The surface covered by the starting nanobody was a largely helical face of a death domain-containing protein from Flavobacteriaceae, where a hydrophobic patch lay among charged side chains, most of them basic. No binding experiment stood behind this work: structures and outcomes alike were predictions.

Target sequence: MGKILFYGMVCLLLSSCNERKTSNAPKETAAAFFSMDSLPKPSAVNNKAATILKDWKEFNDLENAFMTLYNVDNREDLVLVIEDLIEKQKALEASDYPETFDKPQIKSRQKVFKTFVLKTKGNLEYREGVKSSTMEMIQAYNAYRSQFNVLVNSVLDTSLISTN

Starting nanobody: EVQLVESGGGVVQPGGSLRLSCAASGFTLSSYIMYWYRQAAGIERELIASIFPDGDIDYVDSVKGRFTISRDNSENTMYLQMNSLRAEDTGLYYCAAYEIIDDYFIMYWGQGTLVTVSS

Predicted complex (target, then binder):
Amino acid sequence: MGKILFYGMVCLLLSSCNERKTSNAPKETAAAFFSMDSLPKPSAVNNKAATILKDWKEFNDLENAFMTLYNVDNREDLVLVIEDLIEKQKALEASDYPETFDKPQIKSRQKVFKTFVLKTKGNLEYREGVKSSTMEMIQAYNAYRSQFNVLVNSVLDTSLISTN
Amino acid sequence: EVQLVESGGGVVQPGGSLRLSCAASGFTLSSYIMYWYRQAAGIERELIASIFPDGDIDYVDSVKGRFTISRDNSENTMYLQMNSLRAEDTGLYYCAAYEIIDDYFIMYWGQGTLVTVSS
């Protein structure tokens, strides 16, 4: 059960009005910031995908911003990384996609990543724990990177087949 | 009103199977990215599978090959077929959806259905 997201379920799940009085007290002690060792490792992009991606400025800007996540050791630094990721992700959405990656499968994974970046931003703003949403964000980014590999490996060799 | 209702949980032996359902009302399930989460006691809720509007599916490594997500758009219902169940699969299973409006997200959750894998 997540935070109270449904009007009807909120009333049914709680014996009284739910979230009406959100606590402003710190939910997470300073000593509770999670270890980088508990984060999912970055997944690899294969050489075929990397060759195309290297010239996509907005993706590389996003990638560089994402990798700074692994150097975060406090909430204030995480806020800065999250804000940078939001900006880089918007620039990526507006960019000229490489033809190979101008595909619904890439754009939908970008949306999943954006979702978990925004969830982490929300948890930071409301002083909630951020370990779970950070792990979701990394998992979404790894799925996104993996999709580049899938697409380059699924391209038919056109030297053998006339294109339509 | 948006509503997600999970069902199909129960007690099963290791190696067994269960099929979970997530019935949606108040929105068209196939227009959203839909998710399955699980939560073991004392652990944060974990994303395990997702299905996209275009039908693409992602799994986390711990369930890949054992779990299959699917949906029936005519029933507005998503499913999770769980095979080769293990003790570590025990937990509450939730379906969820996100909606993004002007850079804000809204997260819809079901109530959860309990899966117990006991030897």

Residues were numbered sequentially along each chain, not by an antibody scheme. The binder's three variable loops, CDR1 to CDR3, covered target Val112, Thr115 and Phe116, and their aspartates paired with target Lys90, Arg109 and Lys114. From the binder's framework, Tyr37 and Glu44 hydrogen-bonded to target Glu136 and Ser132, respectively. Each variant was compared with the baseline, the best design up to that point.

## Variant 1: D58Y

Judged against the baseline, the D58Y variant's predicted hold on the target was looser. Binder Asp58, in CDR2, had formed a salt bridge with target Arg109, which neutral tyrosine could not replace. That loss or the added bulk may have been responsible, but the variant could not be placed reliably.

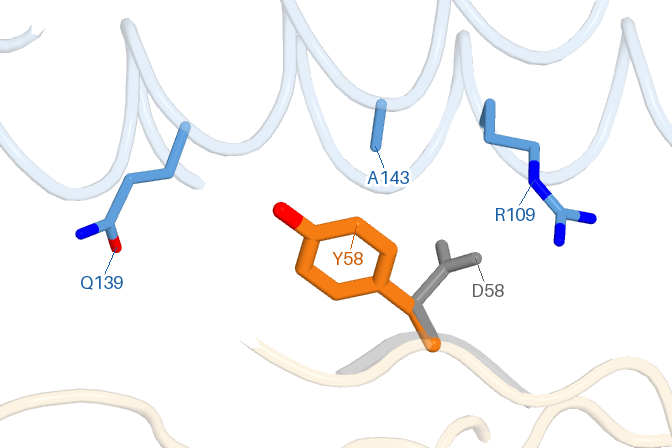
D58Y laid onto the earlier pose, with the old side chain gray, the new one orange, and target Arg109, Gln139 and Ala143 blue. Each close-up shows one of several predicted models, with close polar atoms joined by dashes; the text counts only contacts that most of the models share.

## Variant 2: Y108A

With Y108A, binding was expected to decrease relative to the baseline. Binder Tyr108, in CDR3, had made no consistent target contact, and the variant's placement was uncertain, so contacts offered no explanation. The ring may have supported the loop's shape.

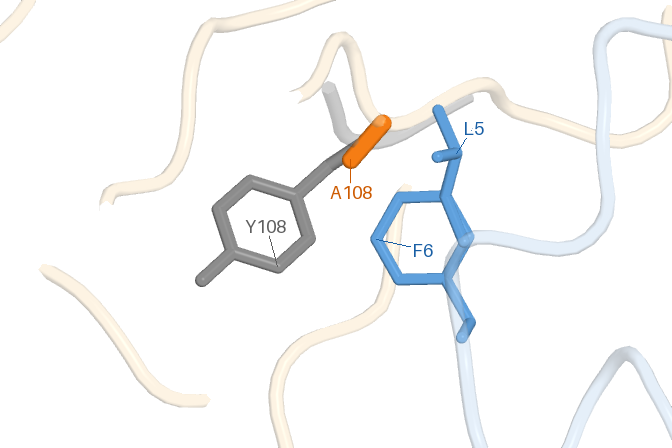
Y108A laid onto the earlier pose, with target Leu5 and Phe6.

## Variant 3: I57L

When I57L was applied, predicted binding persisted about unchanged. Either hydrophobic isomer at this CDR2 position only grazed target Arg109. The binder shifted and its Tyr98 lost a hydrogen bond to target Lys119, suggesting that this bond was dispensable. The starting design remained the baseline.

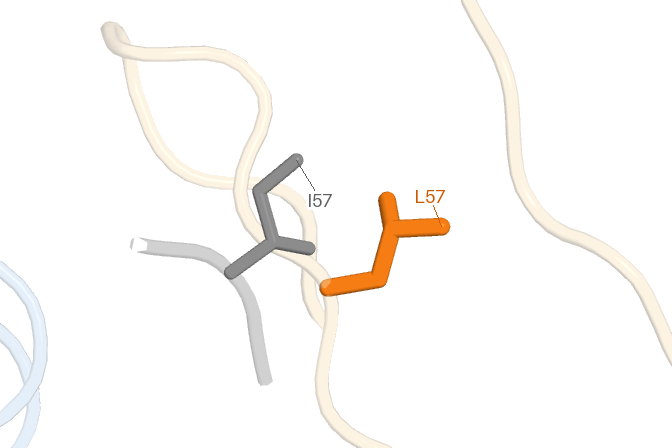
I57L, with no target residue near enough to be drawn.

## Variant 4: Y35I+F52D+D58R+I100N

The Y35I+F52D+D58R+I100N variant was predicted to bind less tightly than the baseline. Binder Tyr35 had rested on target Phe116, binder Phe52 on target Ser108, Arg109 and Val112, and binder Ile100 on target Thr115 and Leu118. The substitutions made these side chains smaller or more polar, and reversed the charge of binder Asp58 beside target Arg109. No trustworthy pose emerged, and no single cause could be isolated.

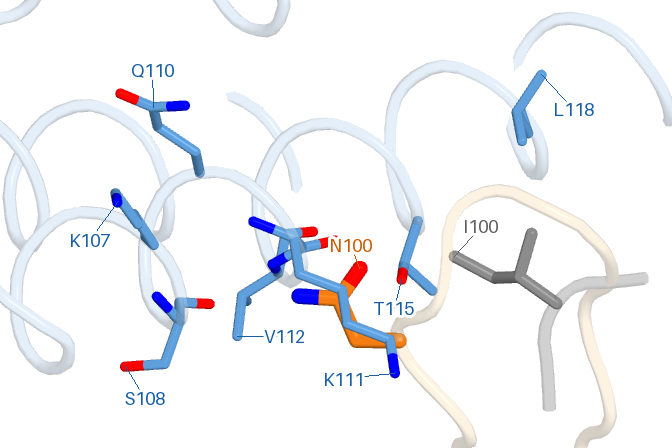
I100N laid onto the earlier pose, with target residues including Lys111, Val112, Thr115 and Leu118.

## Variant 5: I33V+F52Y+Y98L+M107F

Given I33V+F52Y+Y98L+M107F, the variant was expected to surpass the baseline in binding. In CDR3, Phe107 lay against target Phe116, whereas methionine had only brushed target Lys119. Binder Leu98 kept the tyrosine's contact with target Thr115 and gained Val112, giving up Phe116 and the hydrogen bond to Lys119. In CDR2, Tyr52 stayed on target Arg109 but exchanged Ser108 and Val112 for Ala143. In CDR1, the shorter Val33 largely withdrew from target Lys111 and Val112.

The pose moved, and binder Asp54 replaced Asp58 as a salt-bridge partner of target Arg109. A better fit over the hydrophobic patch was a plausible reason for the gain, though the credit belonged to the set. All four substitutions were carried forward.

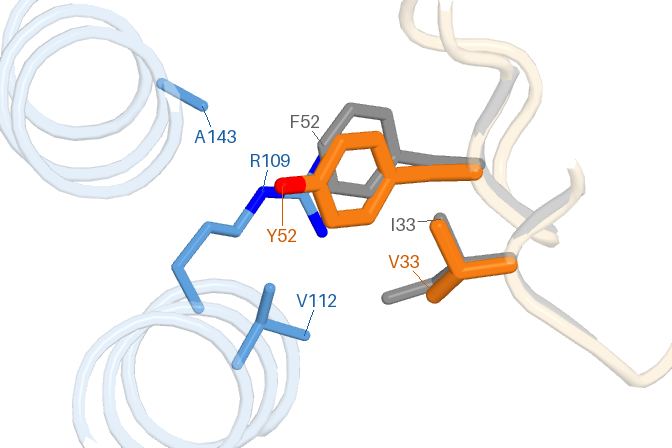
F52Y and I33V, with the old binder laid onto the new pose beside target Arg109, Val112 and Ala143.

## Variant 6: D56P

The D56P variant's modelled hold was neither firmer nor looser than the baseline's. In CDR2, Asp56 gave up its salt bridge with target Arg109, and proline merely skimmed that residue and target Gln147. Binder Tyr52 gained contact with target Val112, perhaps in compensation. The substitution was not kept.

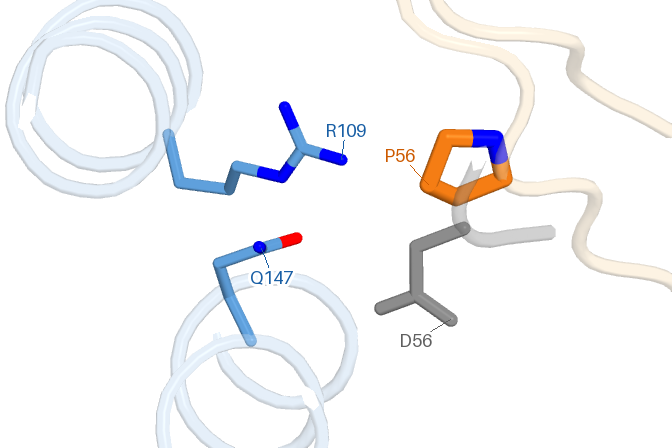
D56P with target Arg109 and Gln147.

## Variant 7: Y35V+D56E+I100E+F105N

Once Y35V+D56E+I100E+F105N was introduced, binding was expected to decrease sharply. Binder Tyr35 had covered target Phe116, binder Ile100 target Lys111 and Val112, and binder Phe105 target Thr115 and Lys119. D56E preserved the charge that had paired with target Arg109, but the other substitutions removed much nonpolar surface. That loss was a likely cause, although the new contacts could not be modelled with confidence.

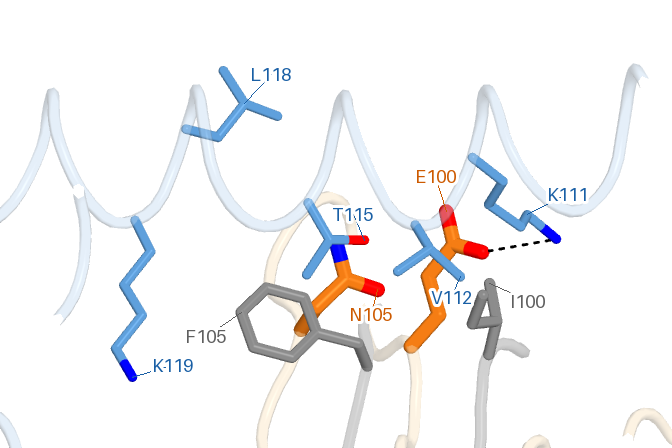
F105N and I100E with target Lys111, Val112, Thr115, Leu118 and Lys119.

## Variant 8: D58Q

When D58Q was applied, binding was predicted to strengthen. Binder Asp58, no longer in a salt bridge, had scarcely reached target Ala143. In a shifted pose, glutamine settled against target Gln139 and Ala143 and made a backbone hydrogen bond to Gln139. A longer, neutral, polar side chain apparently suited this uncharged spot, and Gln58 joined the baseline.

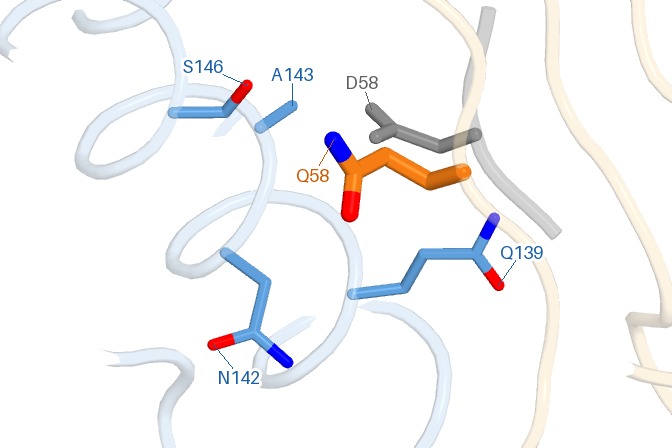
D58Q with target Gln139, Asn142, Ala143 and Ser146.

## Variant 9: F105N

The F105N variant was predicted to bind less tightly than the baseline. In CDR3, Phe105 had spanned target Thr115 and Lys119. Asparagine kept contact with the threonine and added a hydrogen bond to it, but lost the lysine. A ring can lie along lysine's long carbon chain, and the new polar bond seemingly did not repay the lost packing.

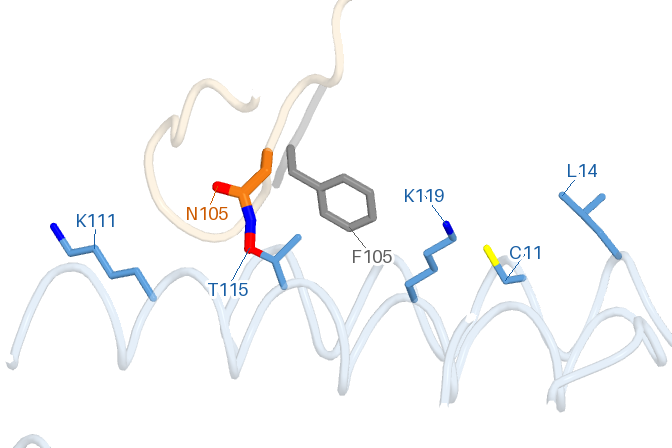
F105N with target residues including Lys111, Thr115 and Lys119.

## Variant 10: V33W+Y52W+Y104E+I106M

Given V33W+Y52W+Y104E+I106M, the variant was expected roughly to equal the baseline. Binder Trp33 pressed on target Val112, which valine had hardly reached, while binder Trp52 met the same target residues as tyrosine: Arg109, Val112 and Ala143. In CDR3, Y104E removed a contact with target Tyr7, and position 106 remained disengaged. The larger rings brought no net benefit in this combination, and the baseline stood.

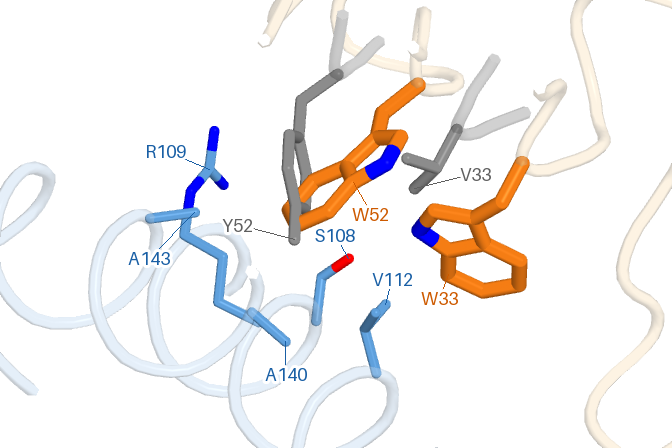
Y52W and V33W with target residues including Arg109, Val112 and Ala143.

## Variant 11: D56G

Judged against the baseline, the D56G variant's computed hold was firmer. Binder Asp56 lost its salt bridge and glycine lay only at the fringe of target Arg109, so direct contacts did not explain the gain. Since the pose moved, and proline had earlier removed the same bridge without benefit, glycine's backbone freedom may have let CDR2 settle better. Gly56 was carried forward.

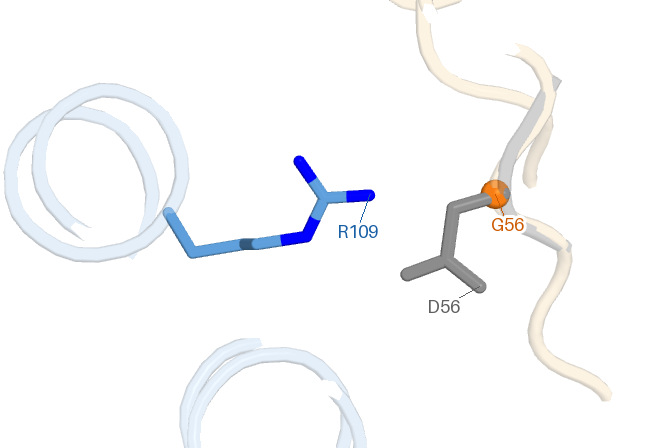
D56G, with the old binder laid onto the new pose beside target Arg109.

## Variant 12: Q58M+I101L+Y104L+F105K

With Q58M+I101L+Y104L+F105K, binding was expected to decrease. Binder Met58 added target Asn142 to glutamine's contact with Ala143, and CDR3 positions 101 and 104 had no lasting partner before or after. Binder Phe105 had touched target Asn18, Glu19, Thr115 and Lys119, of which lysine retained only Thr115. Losing the ring was a reasonable suspect, given F105N, but was not isolated here.

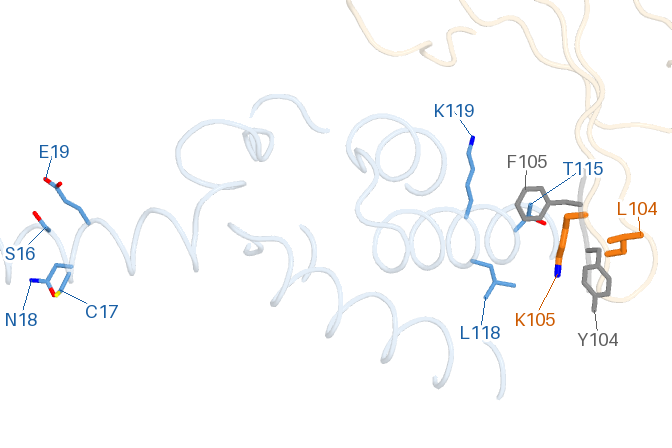
F105K and Y104L with target residues including Asn18, Glu19, Thr115 and Lys119.

## Variant 13: Y59F+L98V+D103T+F107L

When Y59F+L98V+D103T+F107L was applied, binding was predicted to weaken greatly. In CDR3, L98V kept target Thr115 but lost Val112, and F107L lost target Phe116. Binder positions 59 and 103 made marginal contacts at most, before or after. The smaller side chains probably left the hydrophobic patch poorly covered, even though binder Val33 moved onto target Val112, but their separate effects were unknown.

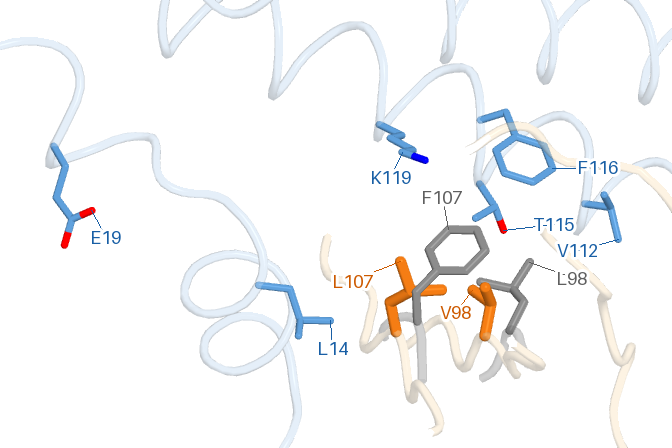
F107L and L98V with target residues including Val112, Thr115 and Phe116.

## Variant 14: F105Y

The F105Y variant was predicted to bind about as well as the baseline. Binder Tyr105 retained target Thr115 and Lys119 while losing Asn18 and Glu19, which suggested that the ring's contact with the helix mattered more than its contact with that loop. Phenylalanine stayed in the baseline.

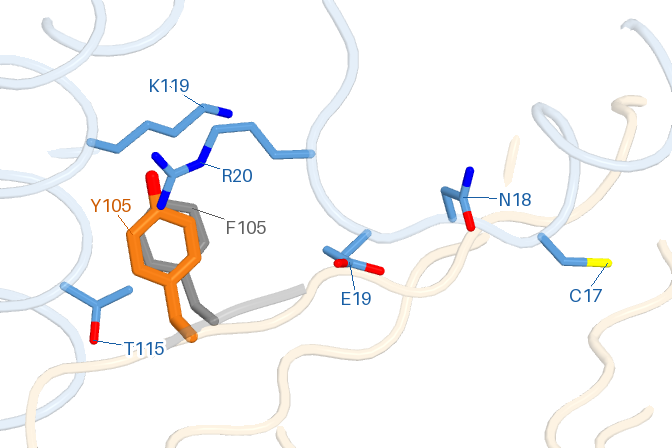
F105Y with target residues including Asn18, Glu19, Thr115 and Lys119.

## Variant 15: Y52F

Given Y52F, the variant was expected to match the baseline in binding. The restored CDR2 phenylalanine still covered target Arg109 and Val112 but no longer reached Ala143. The hydroxyl therefore seemed to contribute little in this setting, and Tyr52 was retained.

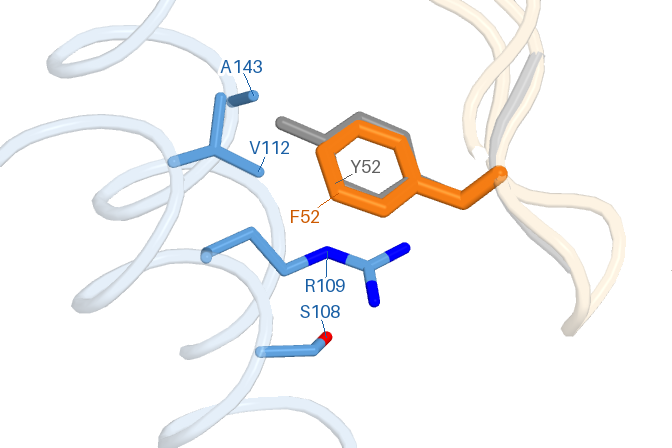
Y52F, with the old binder laid onto the new pose beside target Ser108, Arg109, Val112 and Ala143.

## Variant 16: Y104S

The Y104S variant's predicted hold was about as firm as the baseline's. Neither tyrosine nor serine at this CDR3 position engaged the target consistently, which probably explained the tolerance. The baseline was unchanged.

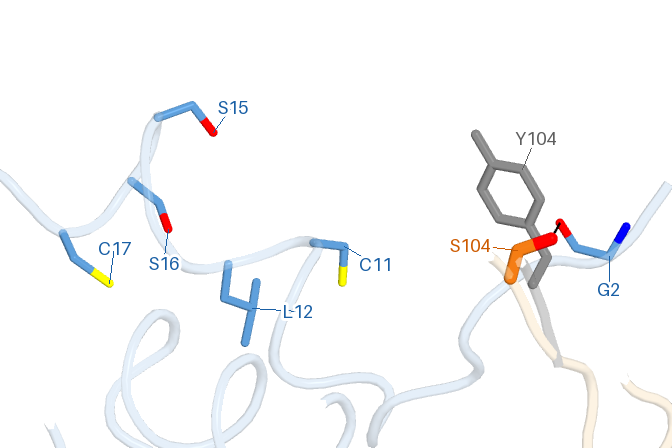
Y104S with target residues including Cys11, Leu12, Ser15 and Cys17.

## The resulting design

The best design was variant 11, which carried I33V+F52Y+D56G+D58Q+Y98L+M107F and was predicted to bind far better than the starting nanobody.

Final sequence: EVQLVESGGGVVQPGGSLRLSCAASGFTLSSYVMYWYRQAAGIERELIASIYPDGGIQYVDSVKGRFTISRDNSENTMYLQMNSLRAEDTGLYYCAALEIIDDYFIFYWGQGTLVTVSS

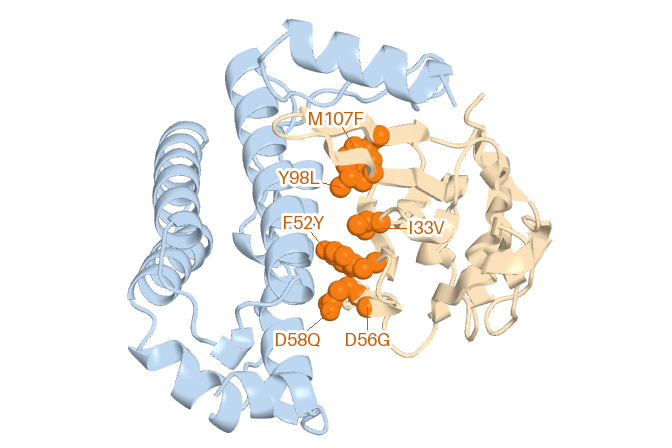
The whole final complex, with the target pale blue, the binder pale orange, and side chains that differ from the start as orange spheres.

The predictions favored hydrophobic cover over target Val112, Thr115 and Phe116, supplied by binder Leu98 and Ile100 and the rings of Tyr35 and Phe107, although these positions were changed only in groups. The clearest preference for a ring was at binder position 105, where phenylalanine or tyrosine lay against target Thr115 and Lys119. Framework Tyr37 and Glu44 kept their hydrogen bonds but were never varied.

In CDR2, the favored arrangement had an aromatic residue at 52, glycine at 56 and, once Asp54 had taken up the salt bridge to target Arg109, glutamine at 58. Binder position 104 was tolerant. The predictions argued against replacing binder Tyr108 with alanine, and above all against making the central hydrophobic side chains smaller or more polar several at a time.